The target was a 2,3-phosphodiesterase domain protein from Bacillaceae, or possibly one domain of it. Its binding site spanned several strands and the adjoining loops, mixing aromatic and aliphatic side chains with polar groups. All structures were computed, and every verdict on binding came from a prediction of the interface rather than a measurement.

Target sequence: MELKKGQIGRLTVQKPINLWKRTKDGRLVFVRVLKPGEVYRVYGYDARFGGQYAVGGGYYVTDIDTHIRYETPSKEKLKLVNGE

Starting minibinder, 94 residues: QKLSSLKILKKNIKKVLKKIKKPKKVNVEIVKKYKDKNGKKRSEYIQESSKKDVKKSLKKLEKSFKGKSTLLGFTAIINYDGKGPAEIISYKKN

Backbone model:
């Protein structure tokens, strides 16, 4: 998976976990259950609702270490994406 | 102050337990944050999609707040019929 600008990491689903979308006023709407093996680029982290990774497009996955694996890019990849 | 927060939590859970009677479906996601005995921050995730199991998990959550808890906080996100914005019950230890 190619690293995109603004990406801070990547999450891999390990166990079934909810995908949320935020409303305009910041509340949560259920989208679907993510399956093990799905991979998402992470663009941010929000401390609300128990802590959530922003996976783009207004979509969020809750920060649950037993259900997802979160990885950060190498320093080399970060330099390439952010202005090298 | 802890005892007062527990009473407020119990009251809020009772309100949700009454609200779940009307919808056809109820879904809850509970994220509990705590420190293990080594001081490392951990999470526990509970998801239920039947009214019976949602009731059980909310009552268990209420009881898990007691005693020598290393609980840092929790967020319960309740969705009714898969519609509209979810309802939130949360607690954070200062």
């Amino acid at each position: 998976m190619e690293l995109k600008k603004g990406q801070i990491g990547r999450l891999t689903v390990q166990k079934p976990i909810n995908l949320w979308k935020r409303t305009k006023d910041g509340r949560l709407v259920f989208v679907r259950v993510l399956k093990p093996g799905e991979v998402y680029r992470v663009y941010g982290y929000d401390a609300r609702f128990g802590g959530q990774y922003a996976v783009g497009g207004g979509y969020y996955v809750t920060d649950i270490d037993t259900h997802i694996r979160y990885e950060t890019p190498s320093k080399e990849k970060l330099k390439l994406v952010n202005g090298e | 102050q802890k005892l007062s927060s527990l009473k407020i939590l119990k009251k809020n859970i009772k309100k949700v337990l009454k609200k779940i009677k009307k919808p056809k479906k109820v879904n809850v996601e509970i994220v509990k944050k705590y420190k293990d005995k080594n001081g490392k921050k951990r999470s526990e995730y509970i998801q239920e999609s039947s009214k019976k199991d949602v009731k059980k998990s909310l009552k268990k959550l209420e009881k898990s707040f007691k005693g020598k808890s290393t609980l840092l906080g929790f967020t319960a996100i309740i969705n009714y019929d898969g519609k509209g914005p979810a309802e939130i019950i949360s607690y954070k230890k200062n």

On the binder's first strand, E29 hydrogen-bonded to target N18, W20 and T62, V31 lay against target I64, and K33 bonded to the backbone of target G50. On the second, Y45 met target I64 and H67, and Q47 bonded to target N18. Binder T75 and I88 contacted target F49, while I77 rested on target W20 and L28. In a binder loop, P85 leaned on target R27 and A86 shared a backbone hydrogen bond with target L28. Each mutant was built on and compared with the working design, the best found up to that point.

The change D81N, in a binder loop, left predicted binding about the same. Neither aspartate nor asparagine kept contact with the target, so the charge there probably mattered little. The starting sequence remained the working design.

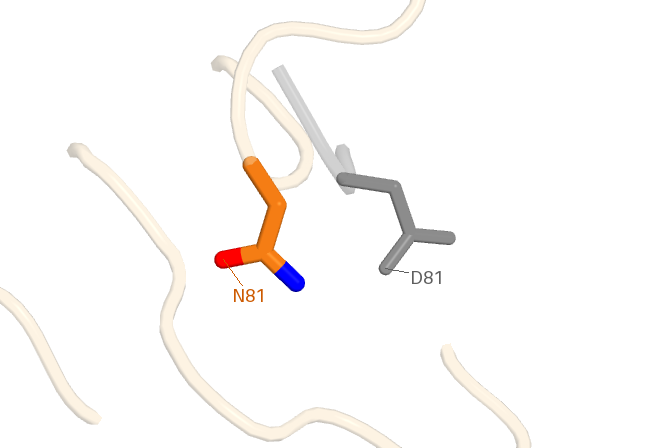
D81N, with no target residue near enough to draw; close-ups show the old side chain in gray, the new in orange and target residues in blue. These views use one predicted model apiece and draw its polar contacts as dashes; a bond that most other predictions lack is treated as absent in the text.

K41Y, on the second strand, was also neutral in the prediction and was dropped. Neither side chain engaged the target steadily, and a new contact between binder T75 and target G50 brought no evident benefit.

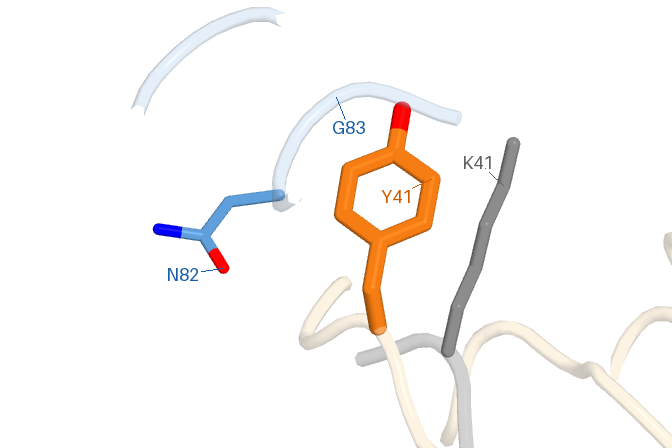
K41Y, shown with target N82 and G83.

I77L, on the third strand, gave a predicted gain. Leucine kept the contacts with target W20 and L28 and also reached F49. Moving the side chain's branch outward may have fitted this hydrophobic patch better. The mutant became the working design.

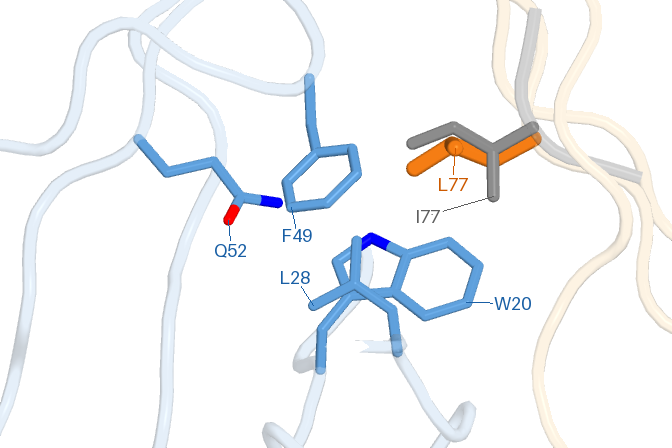
I77L among target W20, L28, F49 and Q52.

A predicted loss followed N27H, on the first strand. Asparagine had hydrogen-bonded to target N18, whereas histidine lay against target F30. Binder Y45 and N79 gained bonds to the target backbone, but the rigid, polar ring was apparently a poor exchange, and it was not kept.

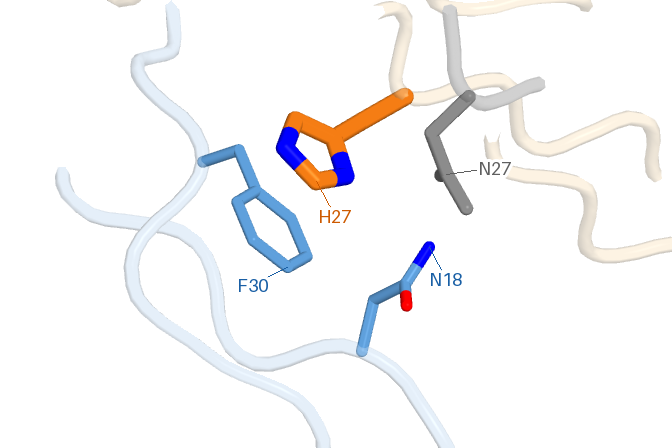
N27H beside target N18 and F30.

N27M and K33R, made together on the first strand, produced a predicted gain. Methionine also gave up the hydrogen bond to target N18, but spread across N18, W20 and F30, as a flexible nonpolar chain can. Lysine had by now only grazed target G50, while arginine bonded to the backbone of G50 and D63. Either change could have been responsible, and both were carried forward.

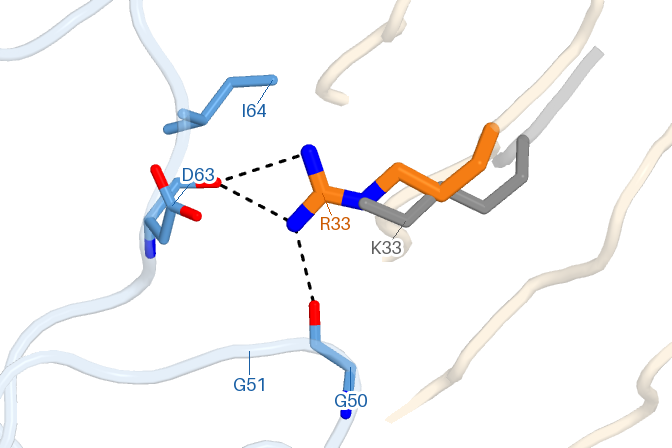
K33R with target G50, G51, D63 and I64.

With G73R, on the third strand, the result was a predicted gain. Glycine had made no lasting contact, whereas arginine hydrogen-bonded to the backbone of target A47 and lay against G50. Its length and hydrogen-bond donors plausibly suited the carbonyls of this loop. Binder Y45 also reached target T62, and Q47 met target I17 and shifted its bond to the backbone of N18. G73R joined the working design.

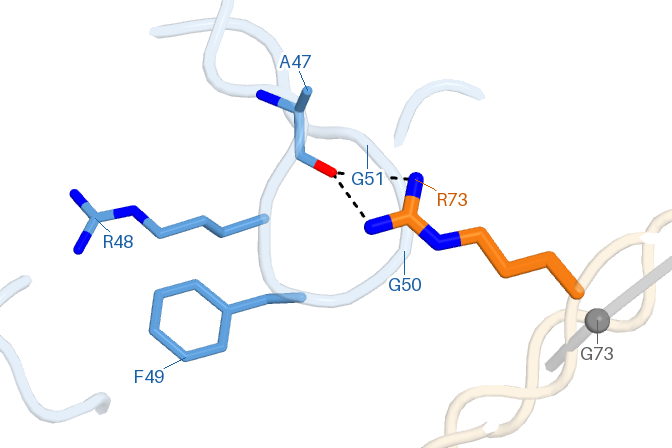
G73R alongside the target loop from A47 to G51.

Combining Q47Y on the second strand with N79V on the third led to a predicted loss. Tyrosine touched target N18 and V33 but lacked glutamine's contact with I17 and its bond to the N18 backbone. Valine met target W20, where asparagine had only brushed F30. The new nonpolar contacts may not have repaid the lost bond, and neither change was retained.

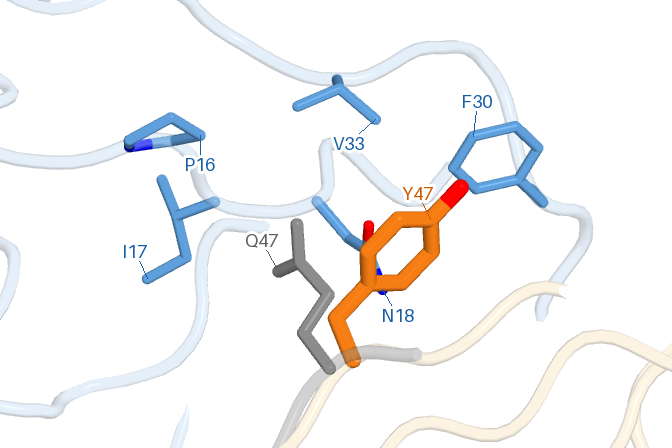
Q47Y with target P16, I17, N18, F30 and V33.

R73E reversed a charge on the third strand and brought a predicted loss. Glutamate only skimmed target A47 and G50. A carboxylate cannot donate a hydrogen bond to a backbone carbonyl, which probably explained why it failed to replace arginine. R73 stayed.

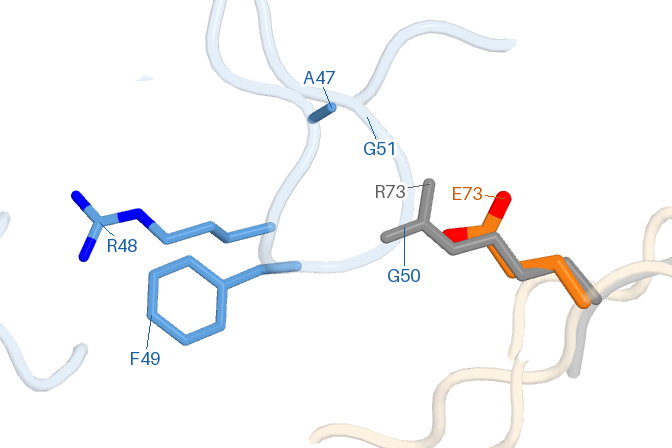
R73E and target residues A47 through G51.

The mutant carrying Q47N and A86Y showed a large predicted loss and was discarded. On the second strand, the shorter asparagine bonded to target N18 but no longer reached its backbone or I17. In the loop, alanine had touched target W20 and paired with the backbone of L28, whereas tyrosine hardly met L28. The bulky ring may have displaced the loop, although the two effects were not separated.

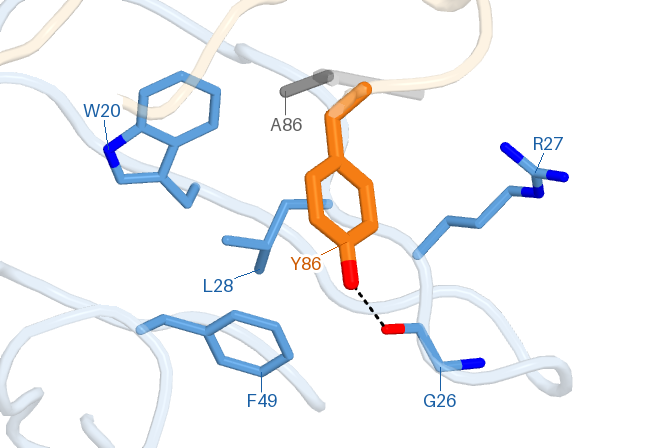
A86Y with target W20, G26, R27, L28 and F49.

K21D, in the binder's first helix, made no appreciable difference to predicted binding. Neither residue held a contact with the target, which likely explained why a charge reversal was tolerated. The working design was unchanged.

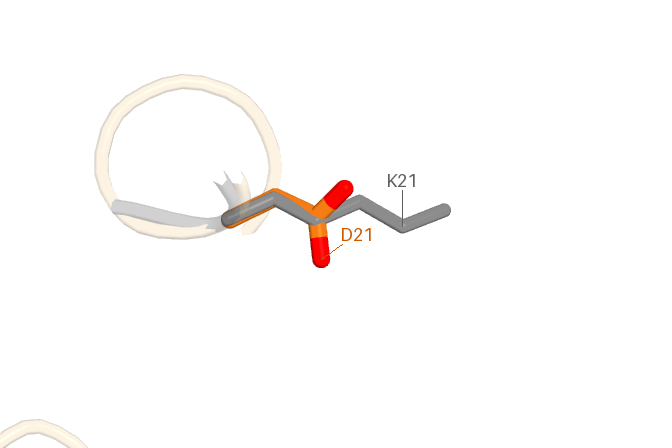
K21D, with no target residue close enough to appear.

At the binder loop, P85L caused a large predicted loss. Proline had rested against target R27, but leucine made only glancing contact with L28. Binder Q47 also lost its hold on target I17 and the N18 backbone. Proline restricts its own backbone and may have shaped the loop for pairing with the target strand, so the added flexibility could have been costly.

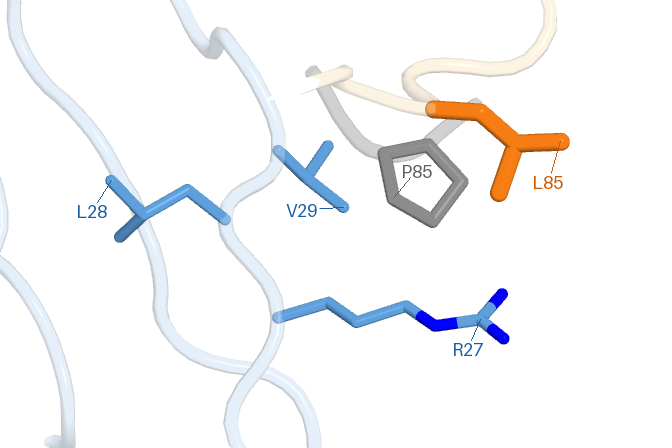
P85L next to target R27, L28 and V29.

P85R likewise gave a large predicted loss. Arginine scarcely reached target L28 and V29, and binder M27 came away from target N18 and W20. A new backbone bond between binder G84 and target F30 did not compensate. Similar results from nonpolar and charged replacements suggested that removing proline was the main cost, and P85 was kept.

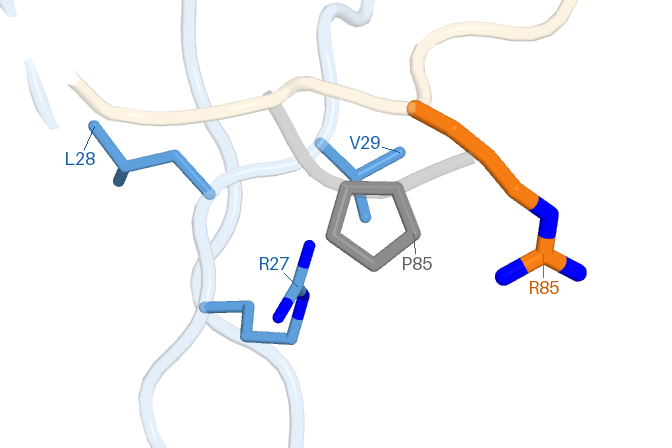
P85R next to target R27, L28 and V29.

For R73I, on the third strand, the predicted loss was large. The mutant could not be placed reliably on the target, so no new contacts could be read. Isoleucine cannot reproduce arginine's side-chain bond to target A47, but neither could glycine or glutamate, leaving the size of the loss unexplained. The change was rejected.

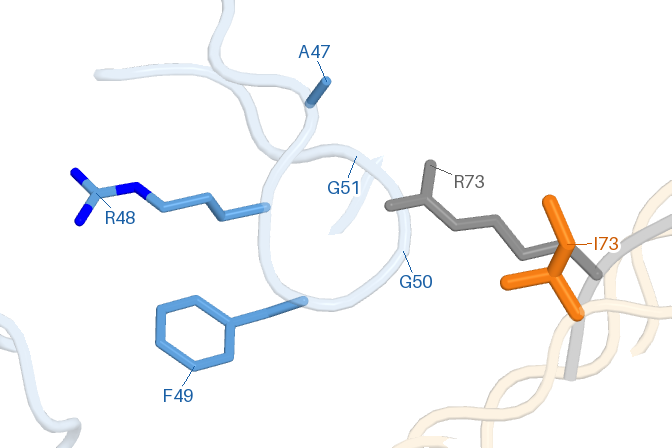
R73I with the target's A47 to G51 loop.

Together, P85V in the loop and I88V on the fourth strand resulted in a large predicted loss and were set aside. The valines still met target R27 and F49, respectively, although binder Q47 lost its fit against target I17 and N18. Contacts at the changed positions did not explain the result. An altered loop shape was plausible given the other proline replacements, but I88V could also have contributed.

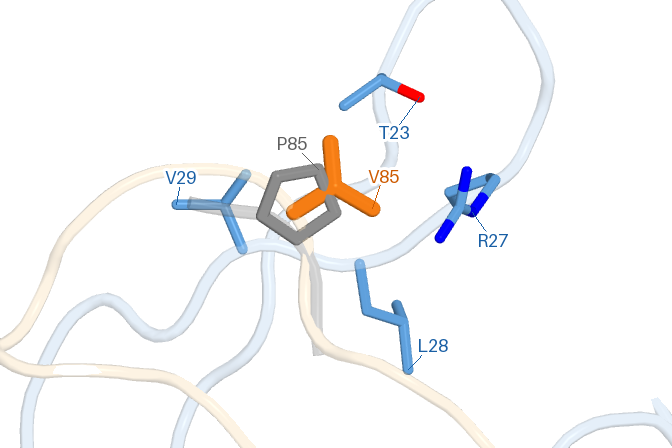
P85V with target T23, R27, L28 and V29.

A large predicted loss also came from pairing E29Q, on the first strand, with P85L. No dependable model of the complex emerged. Glutamate had bonded to target N18, W20 and T62, and a neutral amide might accept such bonds less well. However, P85L alone had already been very costly, so the effect of E29Q remained unknown. Neither was adopted.

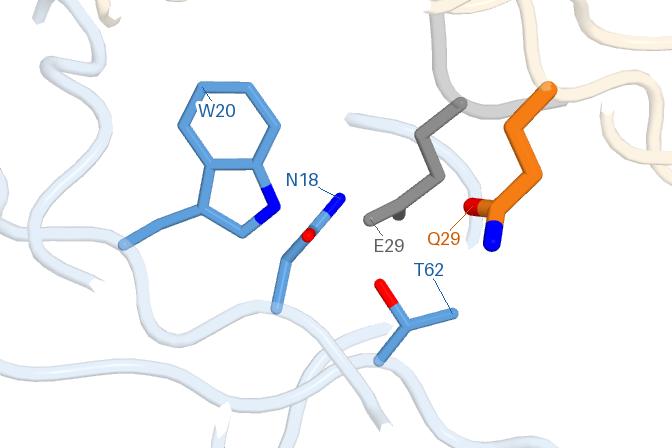
E29Q, laid onto the earlier design's pose, with target N18, W20 and T62.

R33Q, on the first strand, incurred a large predicted loss. Arginine's bonds to the backbone of target G50 and D63 gave way to a marginal contact with I64, and new bonds from binder R73 to target G50 and G51 did not make up for them. Glutamine probably lacked the reach and spread of donors to bridge these loops. R33 remained in the working design.

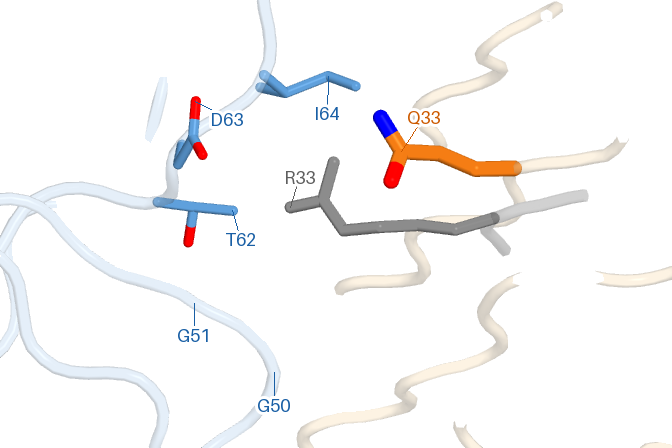
R33Q with target G50, G51, T62, D63 and I64.

Q47R with I88V left the prediction essentially level. On the second strand, arginine bonded to target N18 without glutamine's link to its backbone, which binder Y45 now supplied. On the fourth, valine preserved the contact with target F49. Both positions appeared to allow some variation, though opposing effects could have cancelled. The pair was not carried forward.

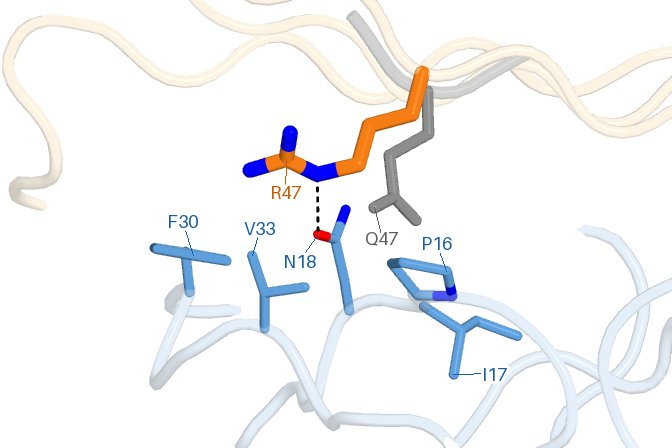
Q47R with target P16, I17, N18, F30 and V33.

E29F and Y45F, on the first and second strands, together produced a large predicted loss and were not kept. The binder's placement became uncertain. Phenylalanine could not make glutamate's bonds to target N18, W20 and T62, and at position 45 it removed the hydroxyl from a ring that had met target I17, T62, I64 and H67. The former was the more drastic chemical change, but neither was tested alone.

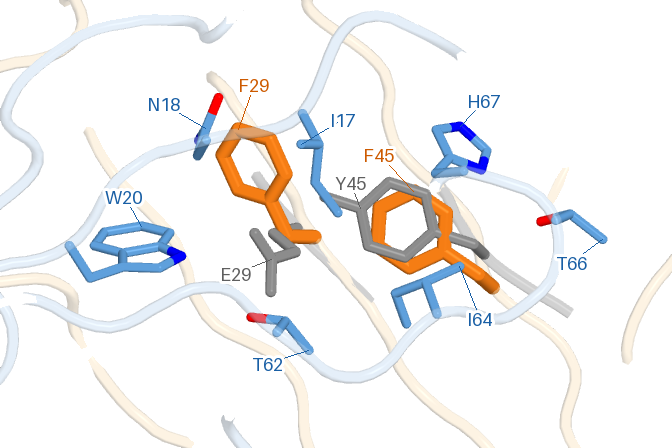
E29F and Y45F with target I17, N18, W20, T62, I64, T66 and H67.

The best design overall carried N27M, K33R, G73R and I77L. It showed a large predicted gain over the start, and its interface was modelled with confidence.

Final sequence: QKLSSLKILKKNIKKVLKKIKKPKKVMVEIVKRYKDKNGKKRSEYIQESSKKDVKKSLKKLEKSFKGKSTLLRFTALINYDGKGPAEIISYKKN

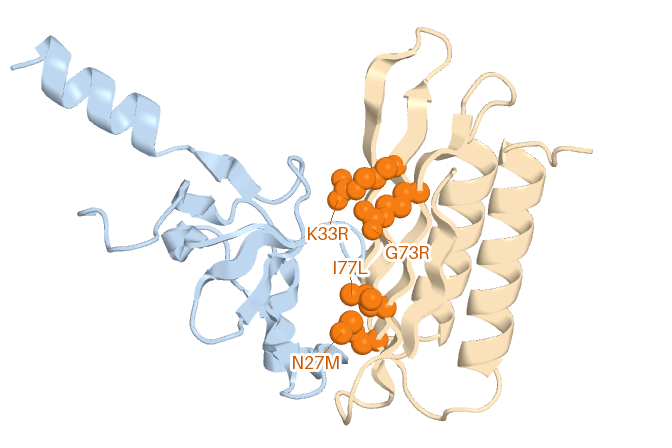
The whole final complex, with the target in pale blue, the binder in pale orange and side chains that differ from the start as orange spheres.

Against this target, the predictions favored long hydrogen-bond donors facing the loop backbones: binder R33 for target G50 and D63, and binder R73 for target A47. They also favored nonpolar side chains around target W20, with binder L77 extending to target L28 and M27 to target F30, although methionine was tested only alongside K33R. Binder T75 and I88 covered target F49, and Y45 lay across target I17, T62, I64 and H67. Polar partners for target N18 came from binder E29 and Q47. Both mutants lacking E29 fared badly, but each carried another change, while arginine at 47 and valine at 88 were tolerated together.

In the binder loop, the predictions favored proline at 85 and, less certainly, a small residue at 86, whose backbone paired with target L28. They argued against replacing that proline, against histidine at 27, and against exchanging the arginines at 33 and 73 for the shorter side chains tried. Changes at binder positions 21, 41 and 81, which had no steady contact with the target, offered no predicted benefit.